Interviewer: What surface of the target does the binder cover?

Designer: The target is an OB-fold nucleic acid binding domain protein from Euryarchaeota. An antibody Fv covers a partly hydrophobic patch of its strands, the adjoining loops and part of a helix. Every structure and effect on binding here comes from computed predictions of the interface, not from measurement.

Interviewer: The target sequence is: MPDRFTKSPFKKVKIKEIPNEKYVSVVGAIIKKDRNDILLDDGTGQIEVVFGEDITFKEGDIVRVFGVAISGSLKGELIQDMSELDIKLYRESFDKIKSLYYK

The starting Fv is: VH: EVQLVQSGAEVKKPGSSVKVSCKASGGTFSRMAFSWVRQAPGQGLEWMGGISLIFEVTNYAQKFQGRVTITADESTSTAYMELSSLRSEDTAVYYCARSKNSYYIDIDSWGQGTLVTVSS VL: NFMLTQPHSVSESPGKTVTISCTRSSGSIGRELVYWYQQRPGSAPTTVIYRDSKRPSGVPDRFSGSIDSSSNSASLTISGLKTEDEADYYCQSGDSITQELVFGGGTKLTVL

Predicted structure:
């Protein structure tokens, strides 16, 4: 894990809004998988996510990835299953967070 | 198994608009995604655009950008496609197609199609 | 966008095997998943192959899909042809730059 004492929280973002060299989290669909690399799509863009070890997810899964944006890719640090997420609640919390920061 | 039922055939004049509906059943609508695909007589399939409800995004083929609007109504489990400024070359069968999460992958169900005829 | 080129028509006898090609004009075929749809006259399309090579439930195992990176193409192979297989077949892939879907031009399969 990165240095937890100096690191800002992972910022929830859309793929098209990912700033370079920042800690982010993104929710998307896996549209292609090759060993420990995935292509993640959230409808605003697509980004390659590279993990340090093999992952068990497959194409079609909805996941949340926490990672560091590097040169147009995401270095994945954590991946979570979002197949059981309450989409309405997630949308409401995302909108509130974005509203507070970008008002 | 998801089933898609589309609205009935329409006859339209050039310059008007048409709105085709696609009612989905047999799944969790708020997680669904839809493509709209048309087929002119004797021609192939042509993707017009798609909507992914999980991500709250809509994308359109560049050819239709500015003339097509794709929406969904979660309270009625219905997706819509509206095409404006109709021309005779817009005469086609319009299909809705469903994907589980993202329109970009895994189309797994097709509606029966809606014939739209544009004639002067 | 890139194009997906299919032969306009193919024909083969019952019991034989046919292969329908789908060639991508730019970008690698292997970076995007390929899908195949069957459309009988007067009917909506149905999916016969998804994610390059997988069959939906109810599609016979005589339908198969494959990718050939060296020719930058996908193929639909139908073995043991039956007269009910007579239909139009479309390949489909995605354009990751534009996030649009792209269909091939379609192939009419005749079973003689």
């Amino acid at each position: 894990m990165p240095d937890r004492f100096t690191k800002s929280p992972f910022k929830k973002v859309k793929i098209k809004e990912i700033p370079n060299e920042k800690y982010v989290s993104v929710v998307g669909a896996i549209i292609k998988k090759d060993r420990n690399d995935i292509l993640l799509d959230d409808g605003t863009g697509q980004i390659e996510v590279v993990f340090g070890e093999d992952i068990t997810f497959k194409e079609g899964d909805i996941v949340r990835v926490f990672g560091v944006a590097i040169s147009g890719s995401l270095k994945g640090e954590l991946i979570q299953d979002m197949s059981e997420l309450d989409i309405k609640l997630y949308r409401e919390s995302f909108d509130k967070i974005k509203s507070l920061y970008y008002k | 198994e998801v089933q898609l039922v589309q609205s009935g055939a329409e006859v339209k004049k050039p310059g008007s608009s048409v709105k085709v509906s696609c009612k989905a059943s047999g799944g969790t609508f708020s997680r669904m995604a839809f493509s709209w695909v048309r087929q002119a007589p004797g021609q192939g399939l042509e993707w017009m655009g798609g909507i992914s409800l999980i991500f709250e995004v809509t994308n359109y083929a560049q050819k239709f950008q500015g003339r097509v609007t794709i929406t969904a109504d979660e309270s009625t489990s219905t997706a819509y496609m509206e095409l404006s400024s109709l021309r005779s070359e817009d005469t086609a069968v319009y299909y809705c197609a469903r994907s589980k999460n993202s329109y970009y992958i895994d189309i797994d169900s097709w509606g029966q199609g809606t014939l739209v005829t544009v004639s002067s | 966008n890139f194009m997906l080129t299919q032969p306009h028509s193919v024909s083969e006898s019952p019991g034989k095997t046919v292969t329908i090609s789908c060639t991508r004009s730019s970008g690698s075929i292997g970076r995007e998943l390929v899908y195949w749809y069957q459309q009988r006259p007067g009917s909506a399309p149905t999916t016969v192959i998804y994610r390059d090579s997988k069959r939906p439930s109810g599609v016979p195992d005589r339908f198969s899909g494959s990718i050939d990176s060296s020719s930058n193409s996908a193929s639909l192979t139908i073995s043991g042809l039956k007269t009910e297989d007579e239909a139009d077949y479309y390949c489909q892939s995605g354009d990751s730059i534009t996030q649009e879907l792209v269909f091939g031009g379609g192939t009419k399969l005749t079973v003689l």

Numbering runs sequentially along each chain. H: and L: mark the binder's heavy and light chains, and target residues have no prefix. What happens in the first trial, H:L53D/H:I54Y/H:E56H?

Designer: H:L53 has no steady contact, H:I54 rests against I87, and H:E56 forms a salt bridge with R91. The variant scores below the start, which remains the reference, meaning the best design so far. No reliable pose emerges, though losing the salt bridge may contribute.

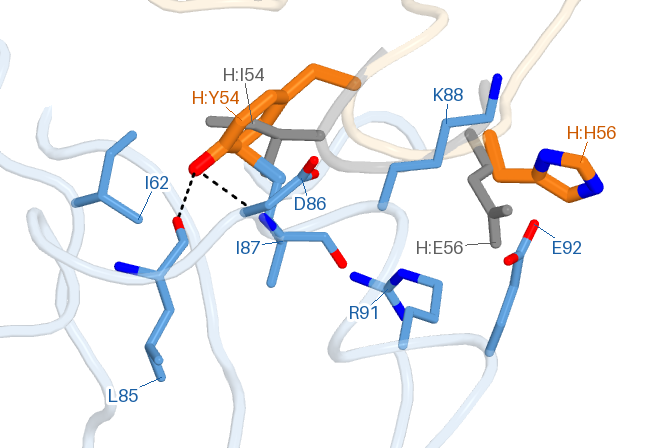
H:I54Y and H:E56H near I87 and R91, with old side chains gray, new ones orange and target residues blue. These views use one predicted model apiece and draw its polar contacts as dashes; the discussion ignores those that don't recur across predictions.

Interviewer: What about H:S102A/H:I105S/L:E32Q?

Designer: H:S102 grazes A29 and D41, H:I105 lies against I31, and L:E32 brushes K32. This is a predicted gain and becomes the reference. H:A102 grazes I62, H:S105 has no steady contact, and L:Q32 hydrogen-bonds to Q46. Other contacts shift too: H:Y103 settles against I31 and D41, H:Y104 leaves I31, and L:S96 meets Q46. The rearrangement may explain the gain, but no single change can be credited.

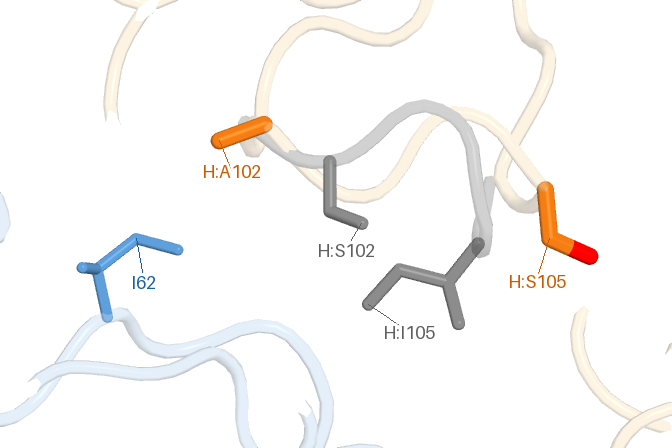
H:I105S and H:S102A with I62, the old binder laid onto the new pose.

Interviewer: And H:I54F/L:G94F/L:Q99R?

Designer: H:I54 touches I87, L:G94 has no steady partner, and L:Q99 lies along G43 and T44. The predicted loss is large. Without a dependable pose, the contacts cannot explain it.

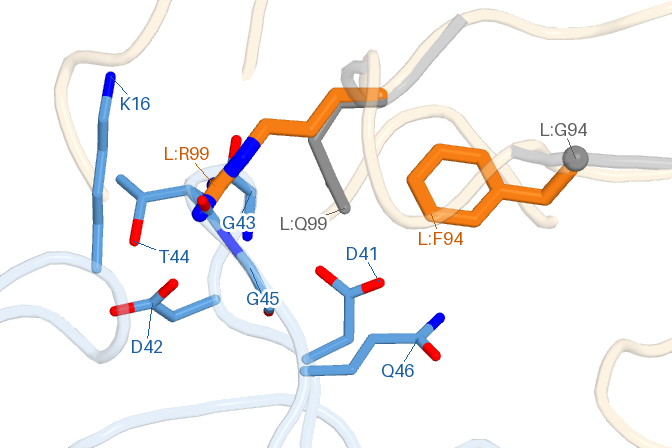
L:Q99R and L:G94F near D41, G43 and Q46, the variant laid onto the reference's pose.

Interviewer: How does H:I54V/H:N101T/L:G30K fare?

Designer: H:I54 contacts I87, H:N101 skims A29, G60 and I62, and the L:G30 backbone hydrogen-bonds to K32. The set is predicted to weaken binding, and its placement is uncertain. Valine may reach I87 less well, or K32 may repel the added lysine.

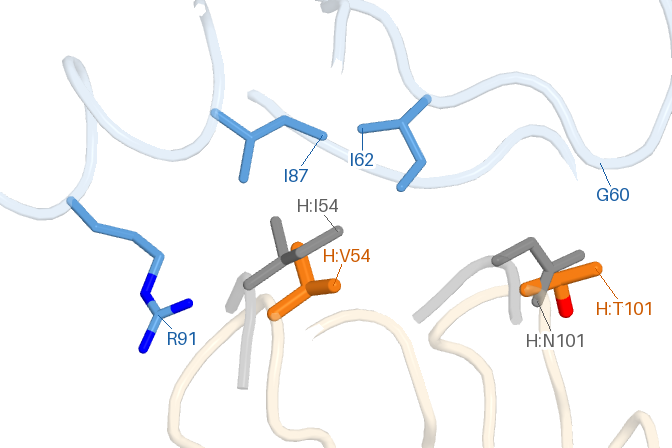
H:I54V and H:N101T near G60, I62 and I87.

Interviewer: What does H:R31M/H:N59M/L:L33M do?

Designer: H:R31 hydrogen-bonds to the backbone of M82, S83 and L85, and H:N59 to that of G43, while L:L33 leans on I31 and K32. The variant scores far below the reference, with no trustworthy pose. Methionine side chains cannot donate those hydrogen bonds, which is a plausible cost.

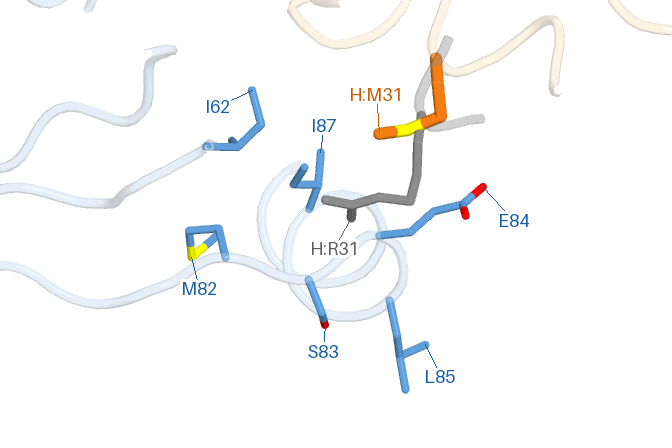
H:R31M beside M82, S83 and L85.

Interviewer: And H:L53W/H:I54K/L:R31Q?

Designer: In this reference, the H:L53 backbone hydrogen-bonds to R91, H:I54 meets I87, and L:R31 forms a salt bridge with E48. The changes are predicted to diminish binding sharply. The pose is unresolved, but placing a charge against hydrophobic I87 and removing a salt bridge could both hurt.

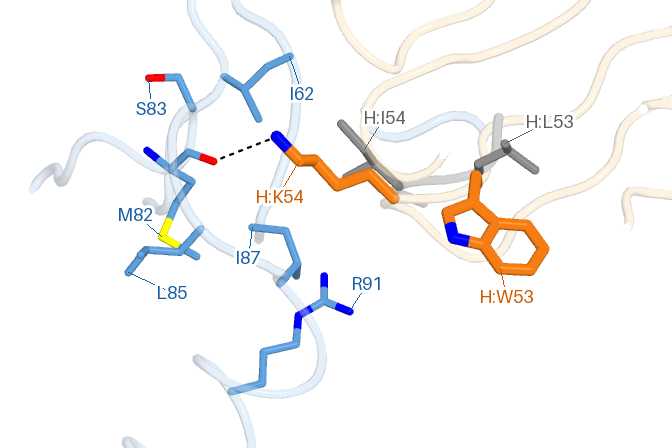
H:I54K and H:L53W near I62, I87 and R91.

Interviewer: What comes of H:L53P/H:I54F/H:N101G?

Designer: The old residues supply the backbone bond to R91, the packing against I87 and light contact around G60. This trial is far inferior by the score and has no convincing placement. Proline may distort the second heavy-chain binding loop, and glycine may loosen the third.

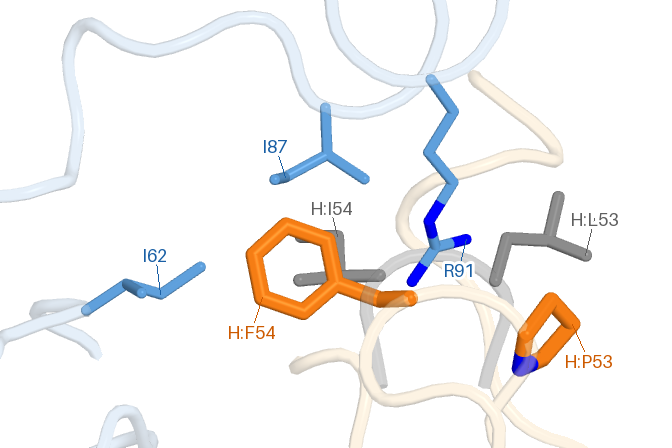
H:I54F and H:L53P near I62, I87 and R91.

Interviewer: How about H:I54R/H:F55L/L:R31N?

Designer: H:I54 meets I87, and L:R31 pairs with E48. H:F55 covers V27, G28, A29 and D42, and its backbone hydrogen-bonds to K14. A large predicted loss follows, with the pose in doubt. Leucine may cover that patch less well than a flat ring, though the altered charges could matter as much.

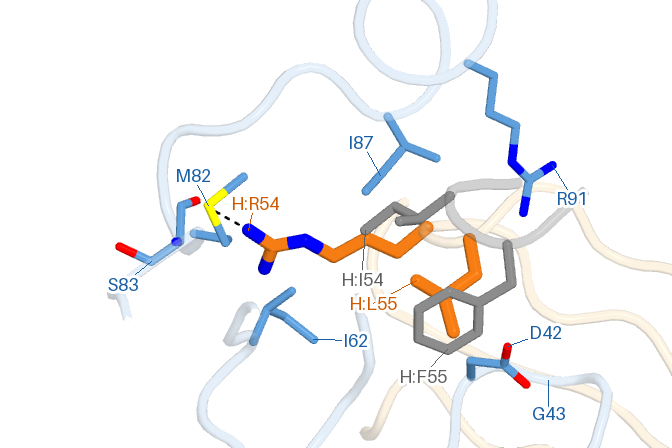
H:F55L and H:I54R near D42, I62 and I87.

Interviewer: And H:F55Q/L:Q32D/L:S96A?

Designer: H:F55 covers that same patch, while L:Q32 hydrogen-bonds to Q46 and L:S96 rests against it. The result scores far below the reference. No firm pose is available, but it may give up both aromatic packing and the hold on Q46.

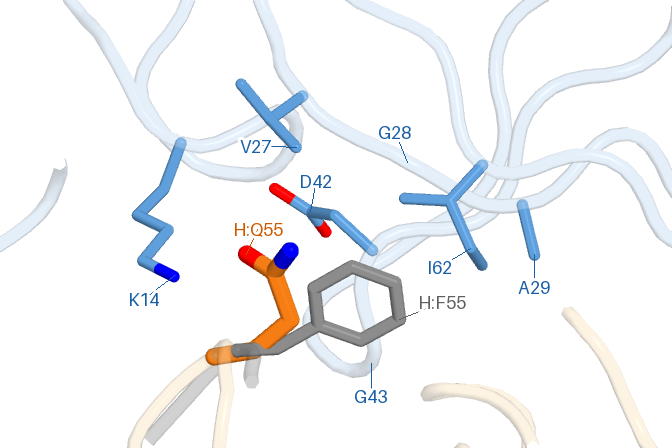
H:F55Q near V27, G28, A29 and D42, the variant laid onto the reference's pose.

Interviewer: What happens with H:N101G/L:Q32F?

Designer: H:N101 lightly touches A29, G60 and I62, and L:Q32 bonds to Q46. The pair is predicted to weaken binding greatly and leaves the placement unclear. Phenylalanine cannot keep glutamine's hydrogen bond, which may be part of the cause.

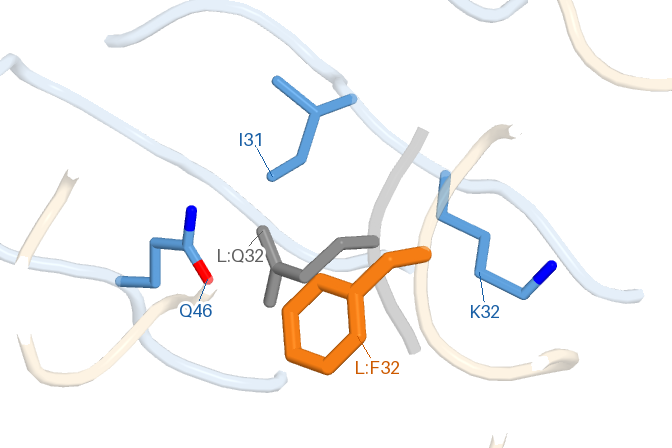
L:Q32F beside I31, K32 and Q46.

Interviewer: And with H:M32L/H:L53P/L:Q32F?

Designer: H:M32 has no steady contact, the H:L53 backbone bonds to R91, and L:Q32 bonds to Q46. The predicted loss is again large, without a reliable pose. The proline and phenylalanine both recur from earlier losses, but neither is isolated.

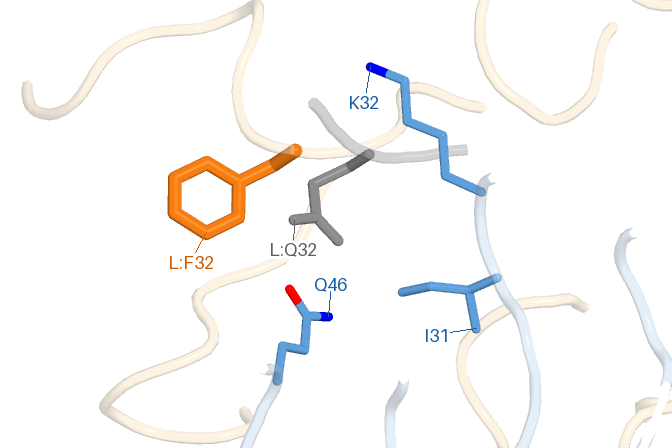
L:Q32F with I31, K32 and Q46.

Interviewer: What about H:I54F/H:Y103F/L:L33P?

Designer: H:I54 touches I87, H:Y103 touches I31 and D41, and L:L33 touches I31 and K32. This set is predicted to boost binding and becomes the reference. H:F54 spans V27, I62 and I87, while H:F103 and L:P33 keep their predecessors' partners. L:R51 gains packing against E59, and L:Q99 gains hydrogen bonds to D41 and the G43 backbone. The H:F54 ring plausibly fills a hydrophobic hollow, yet it also appears in two large losses, so any benefit seems to depend on the accompanying changes.

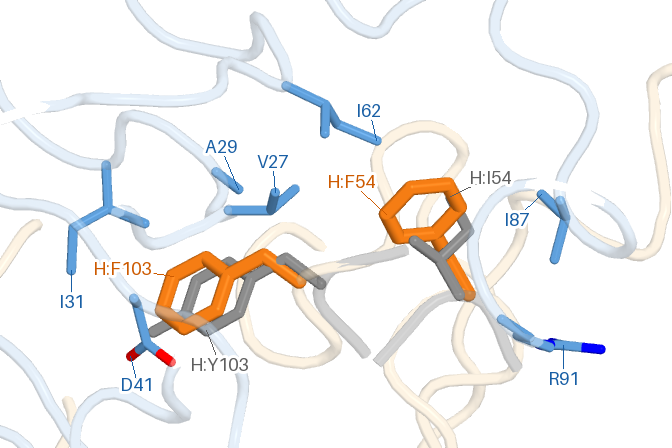
H:I54F and H:Y103F among V27, I31, D41, I62 and I87.

Interviewer: How does H:S30M/L:R51K compare?

Designer: H:S30 grazes I87, and L:R51 lies against E59 and hydrogen-bonds to its backbone. The variant is inferior by the score. L:K51 keeps those contacts, H:M30 brushes I87 and R91, and H:A102 settles against I62, while H:F55 loses its backbone bond to K14. These small shifts offer no clear explanation.

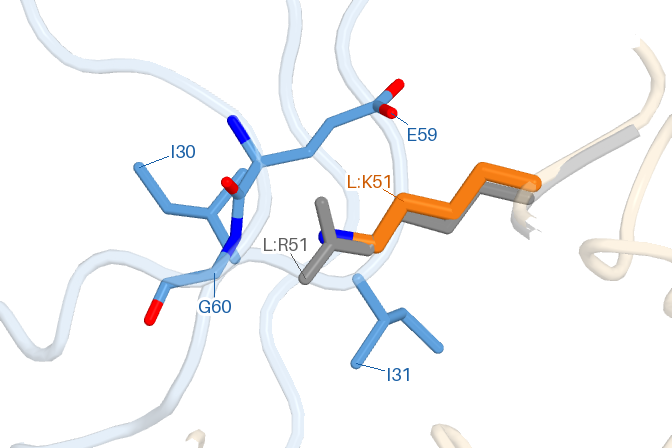
L:R51K beside E59 and G60.

Interviewer: And H:A102L/L:R51H?

Designer: H:A102 just reaches I62, and L:R51 holds E59. Binding is predicted to diminish greatly, with no settled pose. Leucine may be too bulky here, or histidine too short to reach the E59 backbone.

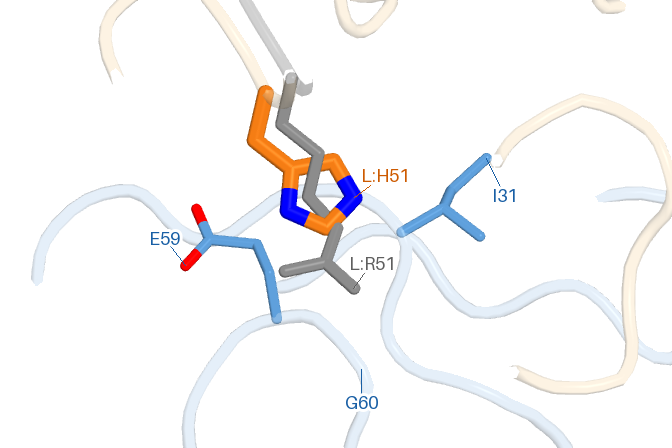
L:R51H near I31, E59 and G60.

Interviewer: What does H:F54M/H:N59D/L:D52Y do?

Designer: H:F54 spans V27, I62 and I87, H:N59 bonds to the G43 backbone, and L:D52 forms a salt bridge with K32. The trial scores far below the reference. Its geometry is uncertain, but losing the ring's packing and the charge pair are likely costs.

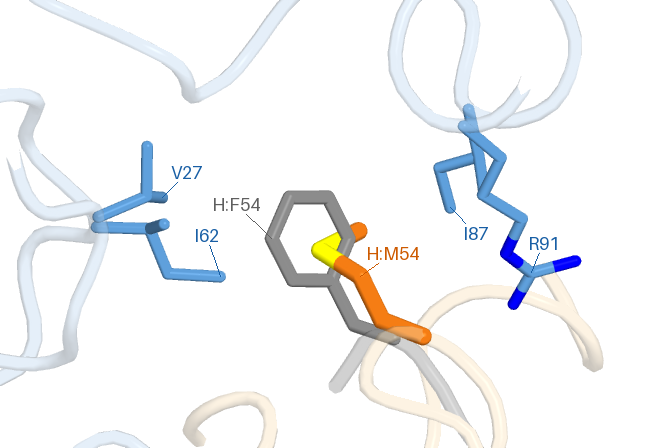
H:F54M near V27, I62 and I87, the variant laid onto the reference's pose.

Interviewer: How about L:Q32F/L:S96R/L:Q99R?

Designer: L:Q32 and L:S96 engage Q46, while L:Q99 bonds to D41 and the G43 backbone and lies along G43 to G45. This brings a large predicted loss and no dependable pose. Every trial containing L:Q32F fares badly, which suggests the Q46 hydrogen bond matters.

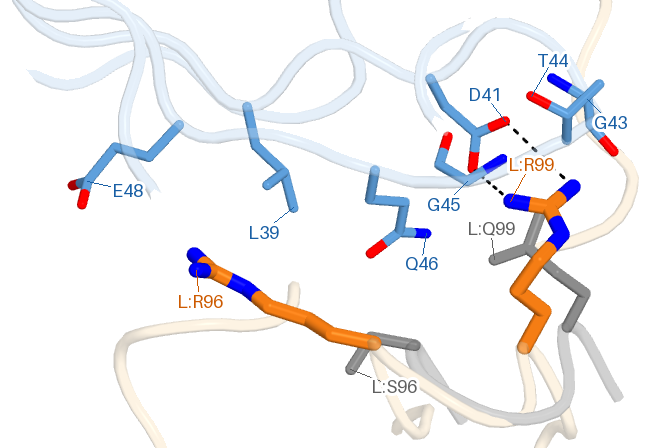
L:Q99R and L:S96R near D41, G43 and Q46.

Interviewer: And L:G94F/L:Q99R?

Designer: L:G94 has no steady contact, and L:Q99 holds D41 and the G43 loop. The pair is predicted to strengthen binding and becomes the reference. L:F94 rests against Q46, and L:R99 forms a salt bridge with D41 while keeping the G43 backbone bond. These additions apparently outweigh the loss of H:E56 packing against R91 and of the hydrogen bonds from H:F55 to K14 and H:N59 to G43.

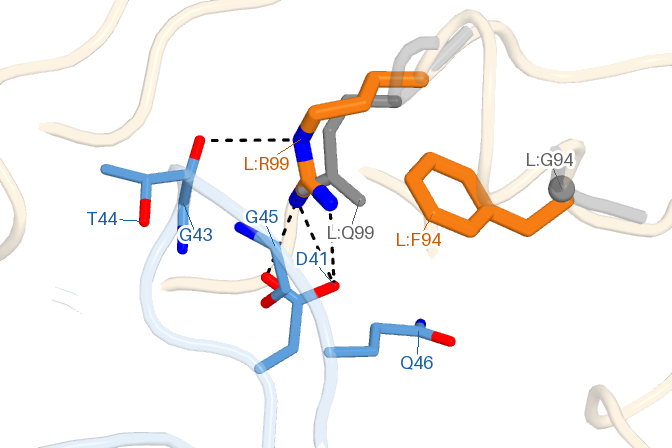
L:Q99R and L:G94F beside D41, G43, T44 and Q46.

Interviewer: Which design is best overall?

Designer: That one, which scores far above the start, with a moderately confident predicted interface. It carries H:I54F/H:S102A/H:Y103F/H:I105S and L:E32Q/L:L33P/L:G94F/L:Q99R.

Its sequence is: VH: EVQLVQSGAEVKKPGSSVKVSCKASGGTFSRMAFSWVRQAPGQGLEWMGGISLFFEVTNYAQKFQGRVTITADESTSTAYMELSSLRSEDTAVYYCARSKNAFYSDIDSWGQGTLVTVSS VL: NFMLTQPHSVSESPGKTVTISCTRSSGSIGRQPVYWYQQRPGSAPTTVIYRDSKRPSGVPDRFSGSIDSSSNSASLTISGLKTEDEADYYCQSFDSITRELVFGGGTKLTVL

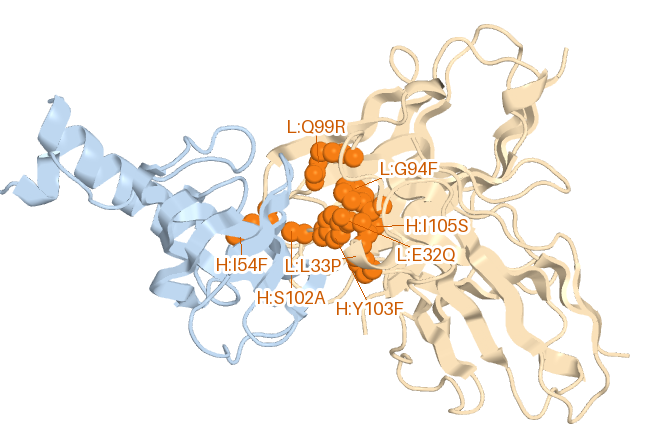
The whole final complex, target pale blue and binder pale orange, with side chains that differ from the start as orange spheres.

Interviewer: So what does this target want from a binder?

Designer: The predictions favor aromatic rings on the strand surface: H:F54 between V27, I62 and the helix's I87, H:F55 over V27 to A29, and H:F103 against I31 and D41. Around them they favor complementary charges, with L:R99 at D41, L:D52 at K32 and L:K54 at E59. The long side chains of H:R31 and L:R51 hydrogen-bond to the target's backbone, and L:Q32 bonds to Q46, flanked by L:F94 and L:S96.

They disfavor sets that put a charge at H:54, remove the H:55 ring, place proline at H:53, or replace L:Q32 or L:R51, although no change is tested alone. Context matters as well. The best design differs from the third trial, a large predicted loss, only by H:Y103F/L:L33P, so the predictions favor H:F54, L:F94 and L:R99 together when that pair accompanies them.